# Nanobody substitutions against a DUF2093 domain-containing protein

This site on a DUF2093 domain-containing protein posed a mixed chemical problem: hydrophobic side chains lay among acidic residues and glycine-containing loops. A nanobody had to cover greasy surface while satisfying any charges and backbone groups it buried.

Target sequence: MNRFEGSGNREAKIRYLDGDFQIVLPGSHVTCATSGKLIPLDELRYWSVARQEPYADAEASFEGDKRAGILPNQRR

Starting nanobody: QVQLQESGGGLVQAGGSLRLSCAVSGSISNILYMDWYRQAPGKQRELVASLFKYRQTYYADSVKGRFTITRDNAKNTVYLQMNSLKPEDTAVYYCHALTYVGASSGDTADYWGQGTQVTVSS

Co-folded model of the target and the binder:
């Protein structure tokens, strides 16, 4: 049996859009920008178009917003 | 498990066309990609075309505009239409499926057909 390296162990390159995403280079997963978790493409539901960042879940997406300066202005 | 059977390869003159078929059977519900790869003698195997969940296509630059990947859902068959063939397209062409092996994990499995020879003469 040949063991070829297909797209199964490669991170995809994705262009993120409003309401969908486009495969630029095939792969099985992407990496959550805030948690570092691997996200299978059929579970990918959260991303920022402006930042071109994927997120594993709603909490990670919120953290992405906080890091990008959607945080309340605070001086401490 | 997924089984893949290619057909449609053969000898064709440069500028000609061929259509490869890949019959897909077995546990097909978790297929993420259906792909065509090719390998010429002395070269590394390369991705030629990819079909992501029957929605989006990807093509290697060397075949864009000449090759088209499609799927017939009723027959569980994936096709590679190859037009304007060049001697450089001579290779063994492999059908490939990438599946998830679990409902919630990133674990994947690769399935390969046995390959079909395409020979393009000048």
């Amino acid at each position: 049996m040949n063991r070829f390296e297909g797209s199964g162990n490669r991170e995809a390159k994705i262009r993120y859009l409003d309401g969908d995403f486009q495969i630029v280079l095939p792969g099985s997963h992407v990496t959550c920008a805030t948690s570092g978790k691997l996200i299978p493409l059929d579970e990918l539901r959260y991303w920022s178009v402006a930042r071109q960042e994927p997120y594993a879940d709603a909490e990670a997406s919120f953290e992405g917003d906080k890091r990008a300066g959607i945080l309340p202005n605070q001086r401490r | 498990q997924v089984q893949l059977q290619e057909s449609g390869g053969g000898l064709v003159q440069a500028g000609g066309s061929l259509r490869l078929s890949c019959a897909v059977s077995g546990s097909i519900s978790n297929i993420l990609y259906m792909d065509w790869y090719r390998q010429a003698p002395g070269k590394q195997r390369e991705l030629v075309a990819s079909l992501f969940k029957y929605r989006q296509t990807y093509y290697a630059d060397s075949v864009k505009g000449r090759f088209t990947i499609t799927r017939d859902n009723a027959k569980n068959t994936v096709y590679l239409q190859m037009n304007s063939l060049k001697p450089e397209d001579t290779a063994v062409y492999y059908c490939h499926a990438l599946t998830y092996v679990g409902a919630s994990s990133g674990d994947t499995a690769d399935y390969w057909g046995q390959g079909t020879q395409v020979t393009v003469s000048s």

Numbering is sequential along each chain. All structures and binding outcomes here came from computation, not experiment. Each design was compared with the parent, meaning the best design up to that point.

## L to M at position 32, R to L at 55, Y to L at 58

In CDR1, L32 lay against target S28. In CDR2, R55 formed a salt bridge with target D20, and Y58 covered L25 and P26. The modelled interface deteriorated, and the starting design remained the parent. No reliable binding geometry emerged, so the loss could not be assigned to one substitution.

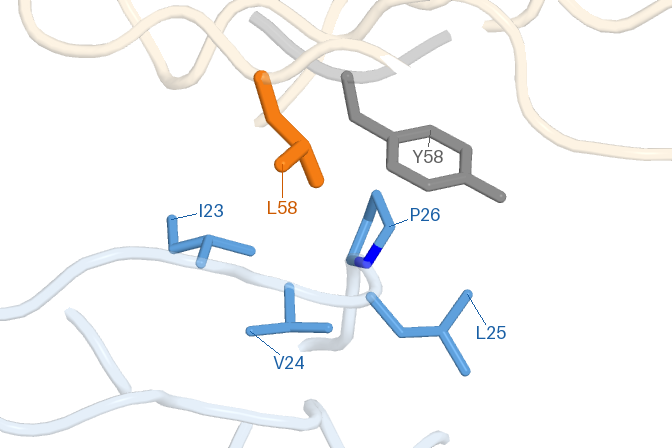
Y to L at position 58 near target I23 to P26, with the old side chain gray, the new orange and target residues blue. Each close-up shows one of several predicted models, with close polar atoms joined by dashes; the discussion ignores those that don't recur across predictions.

## G to V at position 106

G106 in CDR3 only grazed target P40. This substitution was predicted to stabilize the complex and was carried forward. Valine packed against target H29, L38 and P40, while binder S104 gained hydrogen bonds to target E43. A small branched side chain probably covered hydrophobic surface that glycine had left exposed.

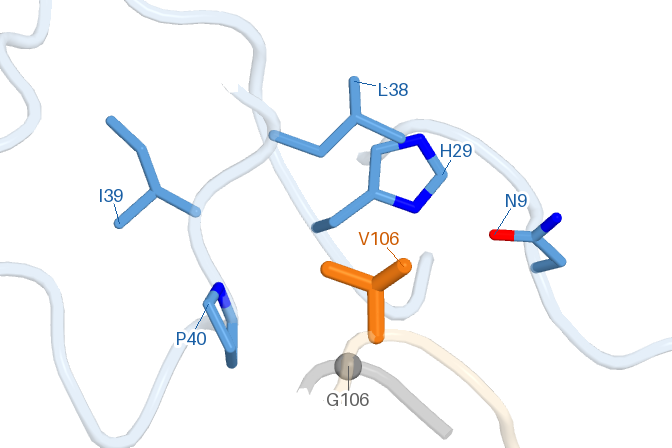
G to V at position 106 beside target H29, L38 and P40.

## S to W at position 50, Y to I at 58, S to G at 104

S50 scarcely reached target P26, Y58 lay along V24 to P26, and S104 bonded to E43 through both backbone and side chain. The modelled interface improved, making this the new parent.

W50 spanned target F4, I23 and P26, I58 also met F4, and G104 kept the backbone bond. Framework residues Y37 and L47 gained packing on target E5 and F4, respectively, although Q56 lost its bond to target F21. A hydrophobic cluster around F4 plausibly explained the gain, but no substitution was tested alone.

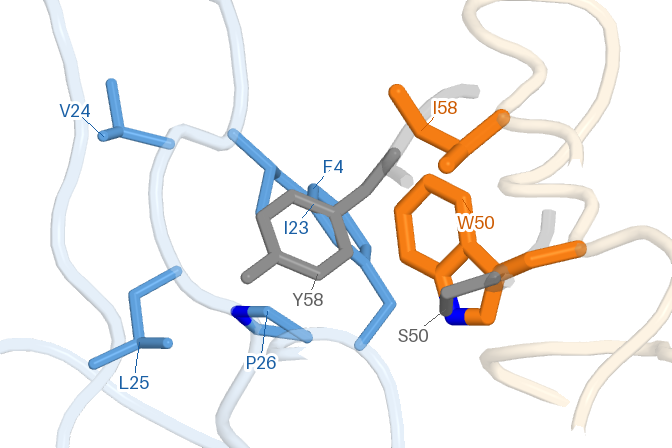
S to W at position 50 and Y to I at 58, with target F4 and I23 to P26.

## W to S at position 50, R to G at 55, V to P at 106

W50 bridged target F4, I23 and P26, while R55 engaged D20 and F21. V106 filled the L38 patch and hydrogen-bonded to target S28 through its backbone. Together, the substitutions were predicted to destabilize the complex greatly.

The nanobody shifted: S50 only brushed P26, G55 had no lasting partner, and P106 lost P40 and the S28 bond. Smaller side chains and proline's missing backbone NH could all have contributed.

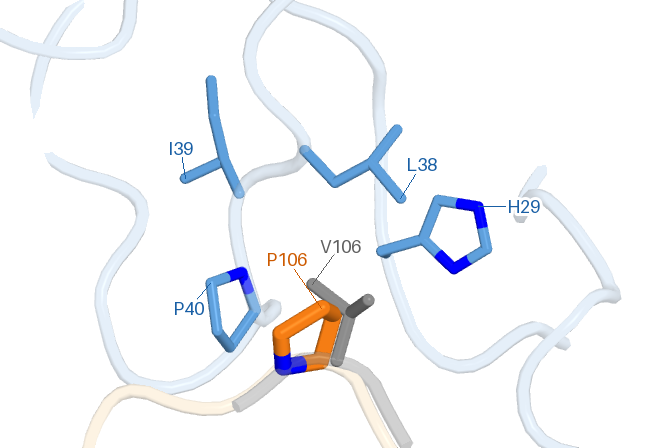
V to P at position 106 beside target H29 and L38 to P40.

## W to F at position 50, Q to S at 56, L to N at 98

Alongside W50's hydrophobic contacts, Q56 hydrogen-bonded to the target's I23 backbone, and L98 in CDR3 rested on target G8. The modelled interface deteriorated sharply.

In a shifted pose, F50 kept I23 and P26 but missed F4, while S56 and N98 hardly met the target. Reduced reach at several points was a likely cause.

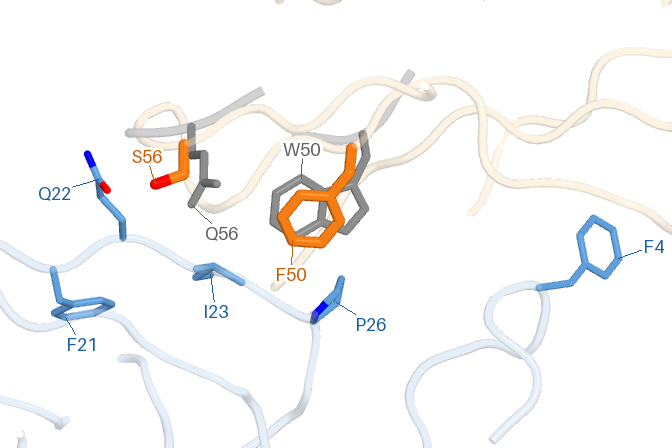
W to F at position 50 and Q to S at 56, with target F4, F21 to I23 and P26.

## Y to H at position 100

Y100 in CDR3 packed against target S28, P40 and D42 and hydrogen-bonded to the backbones of S28 and L41. Histidine was predicted to destabilize the complex severely.

It gained a hydrogen bond to D42 but lost both backbone bonds, and binder K53 lost its salt bridge to D42. The shorter ring apparently could not reproduce the geometry of tyrosine's hydroxyl.

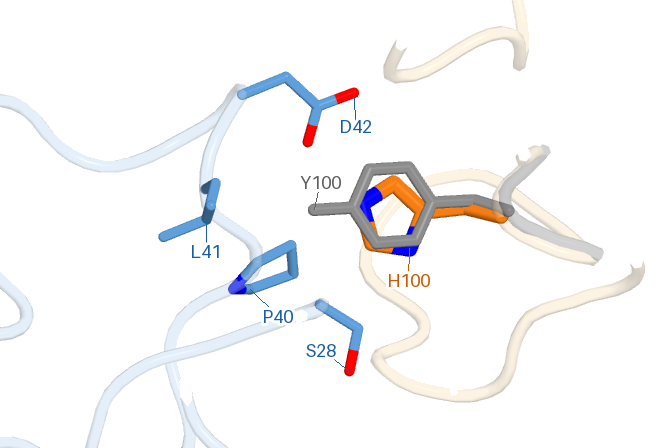
Y to H at position 100 among target S28 and P40 to D42.

## F to L at position 52

F52 in CDR2 contacted target F21 and I23. With leucine, the modelled interface deteriorated greatly. L52 reached only I23, and binder Y33 lost its packing on target I23 and P26. Hydrophobicity alone seemed insufficient; the broad phenyl ring may have both reached F21 and supported neighboring side chains.

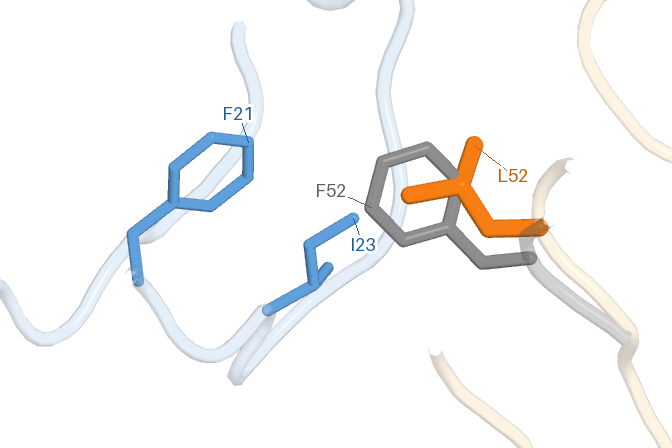
F to L at position 52 next to target F21 and I23.

## S to K at position 29, W to R at 50, I to W at 58

S29 in CDR1 skimmed target D42, while W50 and I58 shared target F4. The combination was predicted to destabilize the complex strongly, and no dependable pose was found. Placing charge and extra bulk in a hydrophobic cluster may have been responsible, though K29 could not be excluded.

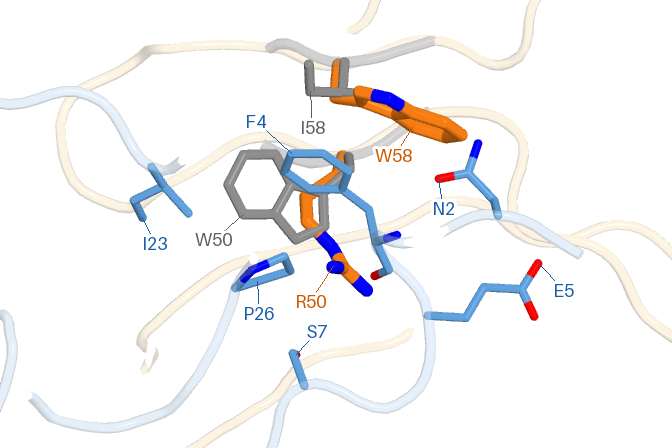
W to R at position 50 and I to W at 58, overlaid on the parent's pose near target F4, I23 and P26.

## V to F at position 106

V106 sat against target H29, L38 and P40. The modelled interface deteriorated badly with phenylalanine, leaving no convincing pose. Since valine had outperformed glycine, this patch probably had room for a modest hydrophobic group but not a phenyl ring.

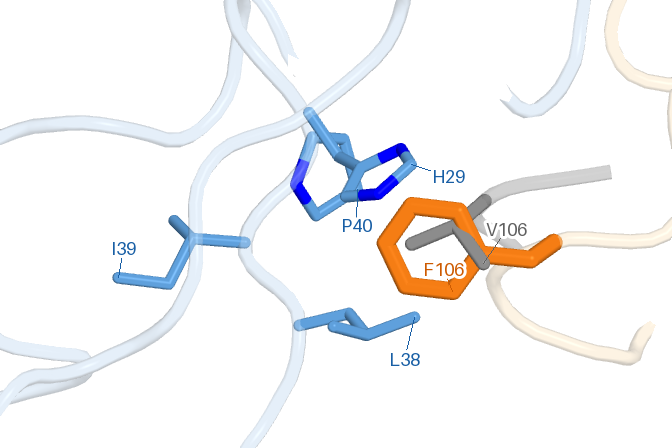
V to F at position 106 with target H29 and L38 to P40.

## Y to W at position 33

Y33 in CDR1 touched target S7, I23, P26 and G27, hydrogen-bonding to the G27 backbone. Tryptophan was predicted to destabilize the complex. It retained only the P26 and G27 packing, suggesting that the larger ring could not replace tyrosine's fit and hydroxyl.

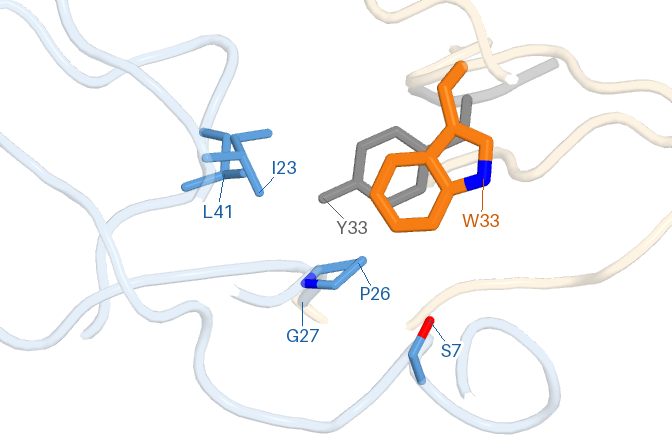
Y to W at position 33 amid target S7, I23, P26 and G27.

## F to H at position 52, L to G at 98, T to V at 108

F52 lay on target F21 and I23, L98 covered G8, and T108 in CDR3 hydrogen-bonded to N9 through backbone and side chain. A large deterioration of the modelled interface followed.

H52 traded F21 for L41, G98 lost steady contact, and V108, lacking a hydroxyl, kept only its backbone bond while packing on G8. Binder Y33 also moved its hydrogen bond from target G27 to G8. These combined disturbances probably outweighed the new contacts.

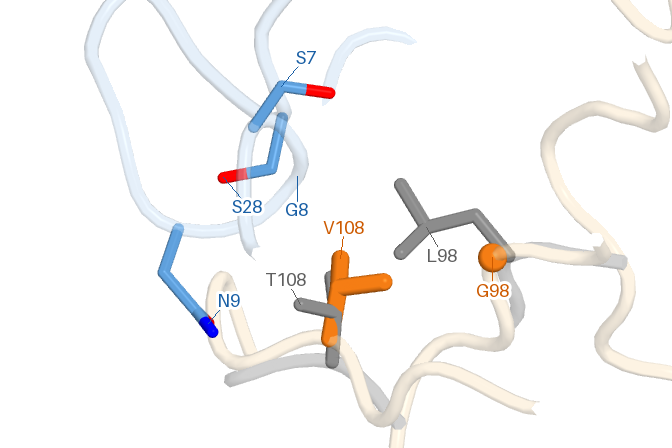
L to G at position 98 and T to V at 108, near target S7 to N9 and S28.

## Q to F at position 56

Q56 both packed against target I23 and bonded to its backbone. Phenylalanine was predicted to destabilize the complex substantially. The packing survived but the bond did not, and binder L47 lost its hold on target E5. The target's strand backbone likely needed a polar partner with glutamine's reach.

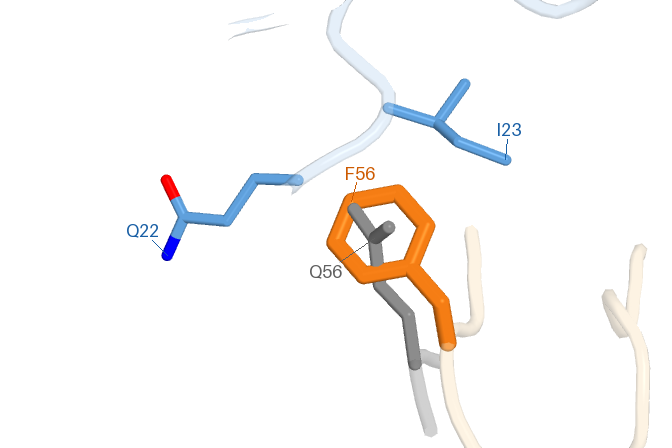
Q to F at position 56 beside target Q22 and I23.

## K to N at position 53, L to H at 98, Y to I at 100

K53 in CDR2 paired with target D42, L98 rested on G8, and Y100 bonded to the S28 and L41 backbones. The modelled interface deteriorated steeply, with no trustworthy pose. Losing lysine's charge and tyrosine's hydroxyl offered a plausible explanation, but individual effects were unresolved.

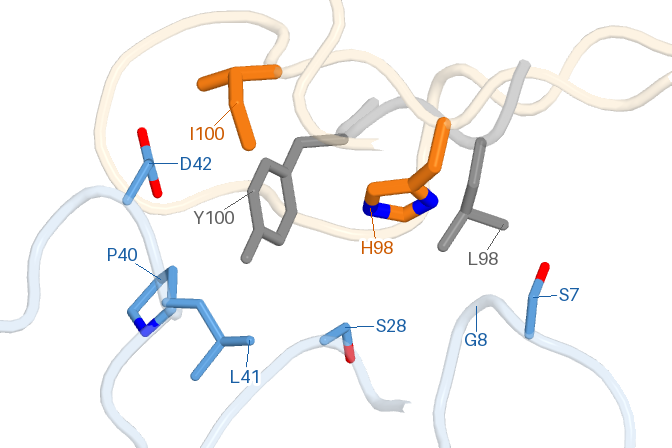
L to H at position 98 and Y to I at 100, near target G8, S28 and P40 to D42.

## R to S at position 55

R55 formed a salt bridge with target D20 and leaned on F21. Serine was predicted to destabilize the complex. It made no persistent contact, and the bridge from binder K53 to target D42 also disappeared. Arginine's length and charge probably both helped at this acidic spot.

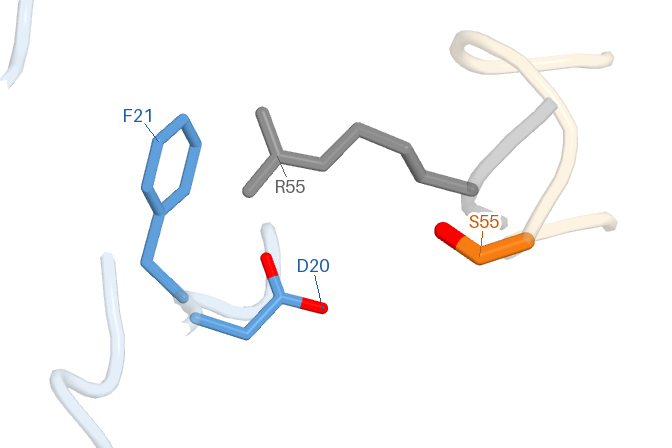
R to S at position 55 near target D20 and F21.

## L to Y at position 32

L32 made only glancing contact with target G27, S28, L41 and D42. Tyrosine caused the modelled interface to deteriorate drastically, and no credible pose remained. The old contacts did not explain so large a loss, though crowding was possible.

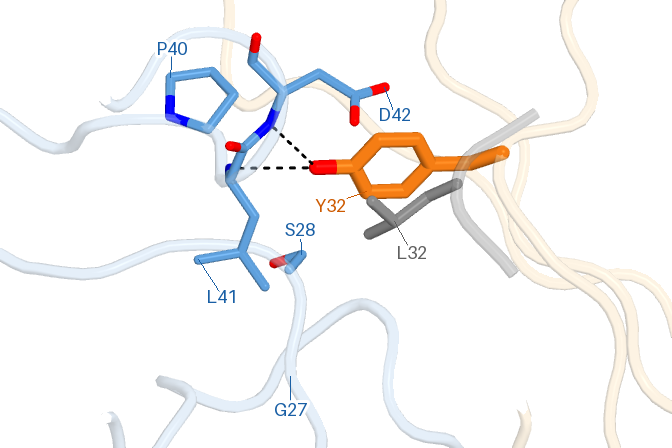
L to Y at position 32 among target G27, S28 and P40 to D42.

## D to T at position 107

D107 in CDR3 was in marginal contact with target N9. Predicted stability was essentially unchanged, and the parent was kept. Threonine stayed equally peripheral, suggesting that the negative charge mattered little.

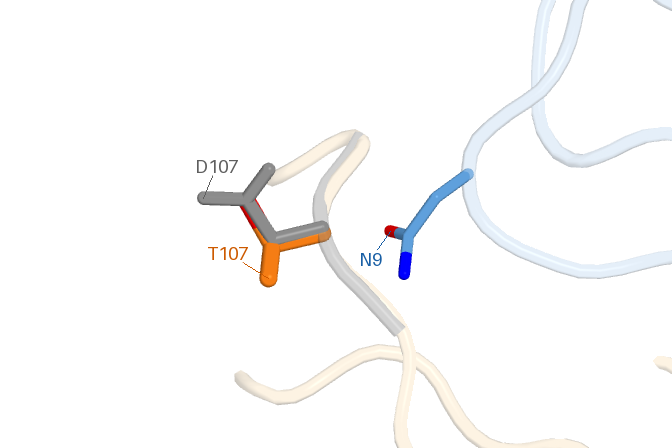
D to T at position 107 near target N9.

## I to V at position 58, Y to D at 100, G to L at 104

I58 touched target F4, Y100 lay across S28, P40 and D42, and G104's backbone bonded to E43. This design was predicted to destabilize the complex heavily and yielded no reliable geometry. Aspartate beside acidic D42 was one suspect, although the other substitutions could have contributed.

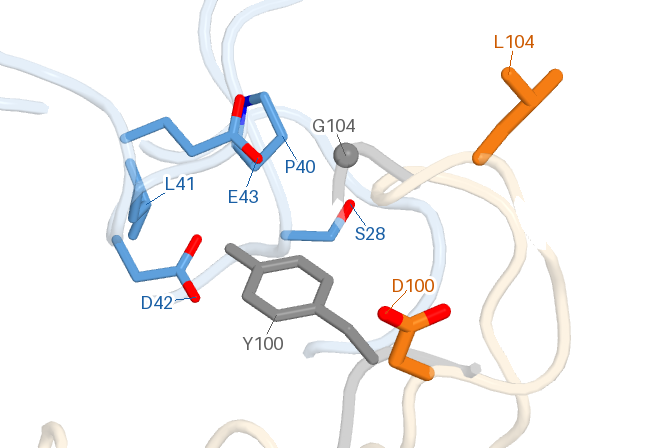
Y to D at position 100 and G to L at 104, with target S28 and P40 to E43.

## The resulting design and the target's preferences

The best design carried S to W at position 50, Y to I at 58, S to G at 104 and G to V at 106. Its modelled interface improved greatly over the start, although the prediction was only moderately confident.

Final nanobody: QVQLQESGGGLVQAGGSLRLSCAVSGSISNILYMDWYRQAPGKQRELVAWLFKYRQTIYADSVKGRFTITRDNAKNTVYLQMNSLKPEDTAVYYCHALTYVGAGSVDTADYWGQGTQVTVSS

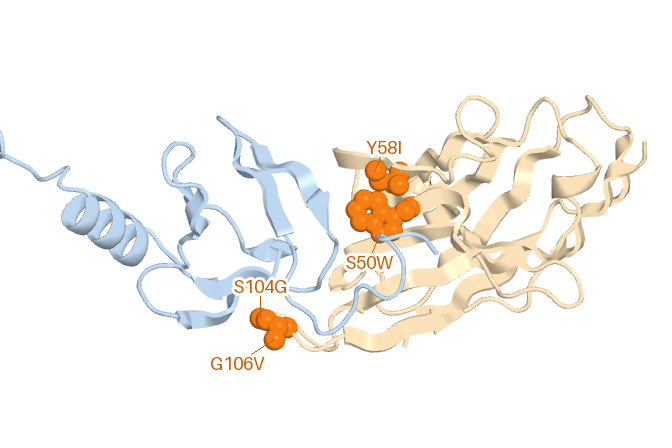
The final complex, with the target pale blue, the binder pale orange and substituted side chains as orange spheres.

The predictions favored hydrophobic side chains of the right size: valine at binder position 106 against target L38 and P40, phenylalanine at 52 against F21 and I23, and W50 with I58 around F4, a pair supported only in combination.

They also favored polar partners for the target's backbone, supplied by binder Y33, Q56 and Y100, and positive charge at 55 facing target D20. Binder K53, L98 and T108 contacted target D42, G8 and N9, respectively, but were never changed alone. Position 107 tolerated threonine.

The changes to avoid, by these predictions, were bulky aromatics at 32 or 106, a smaller side chain at 52, and substitutions that gave up those backbone hydrogen bonds or the D20 salt bridge.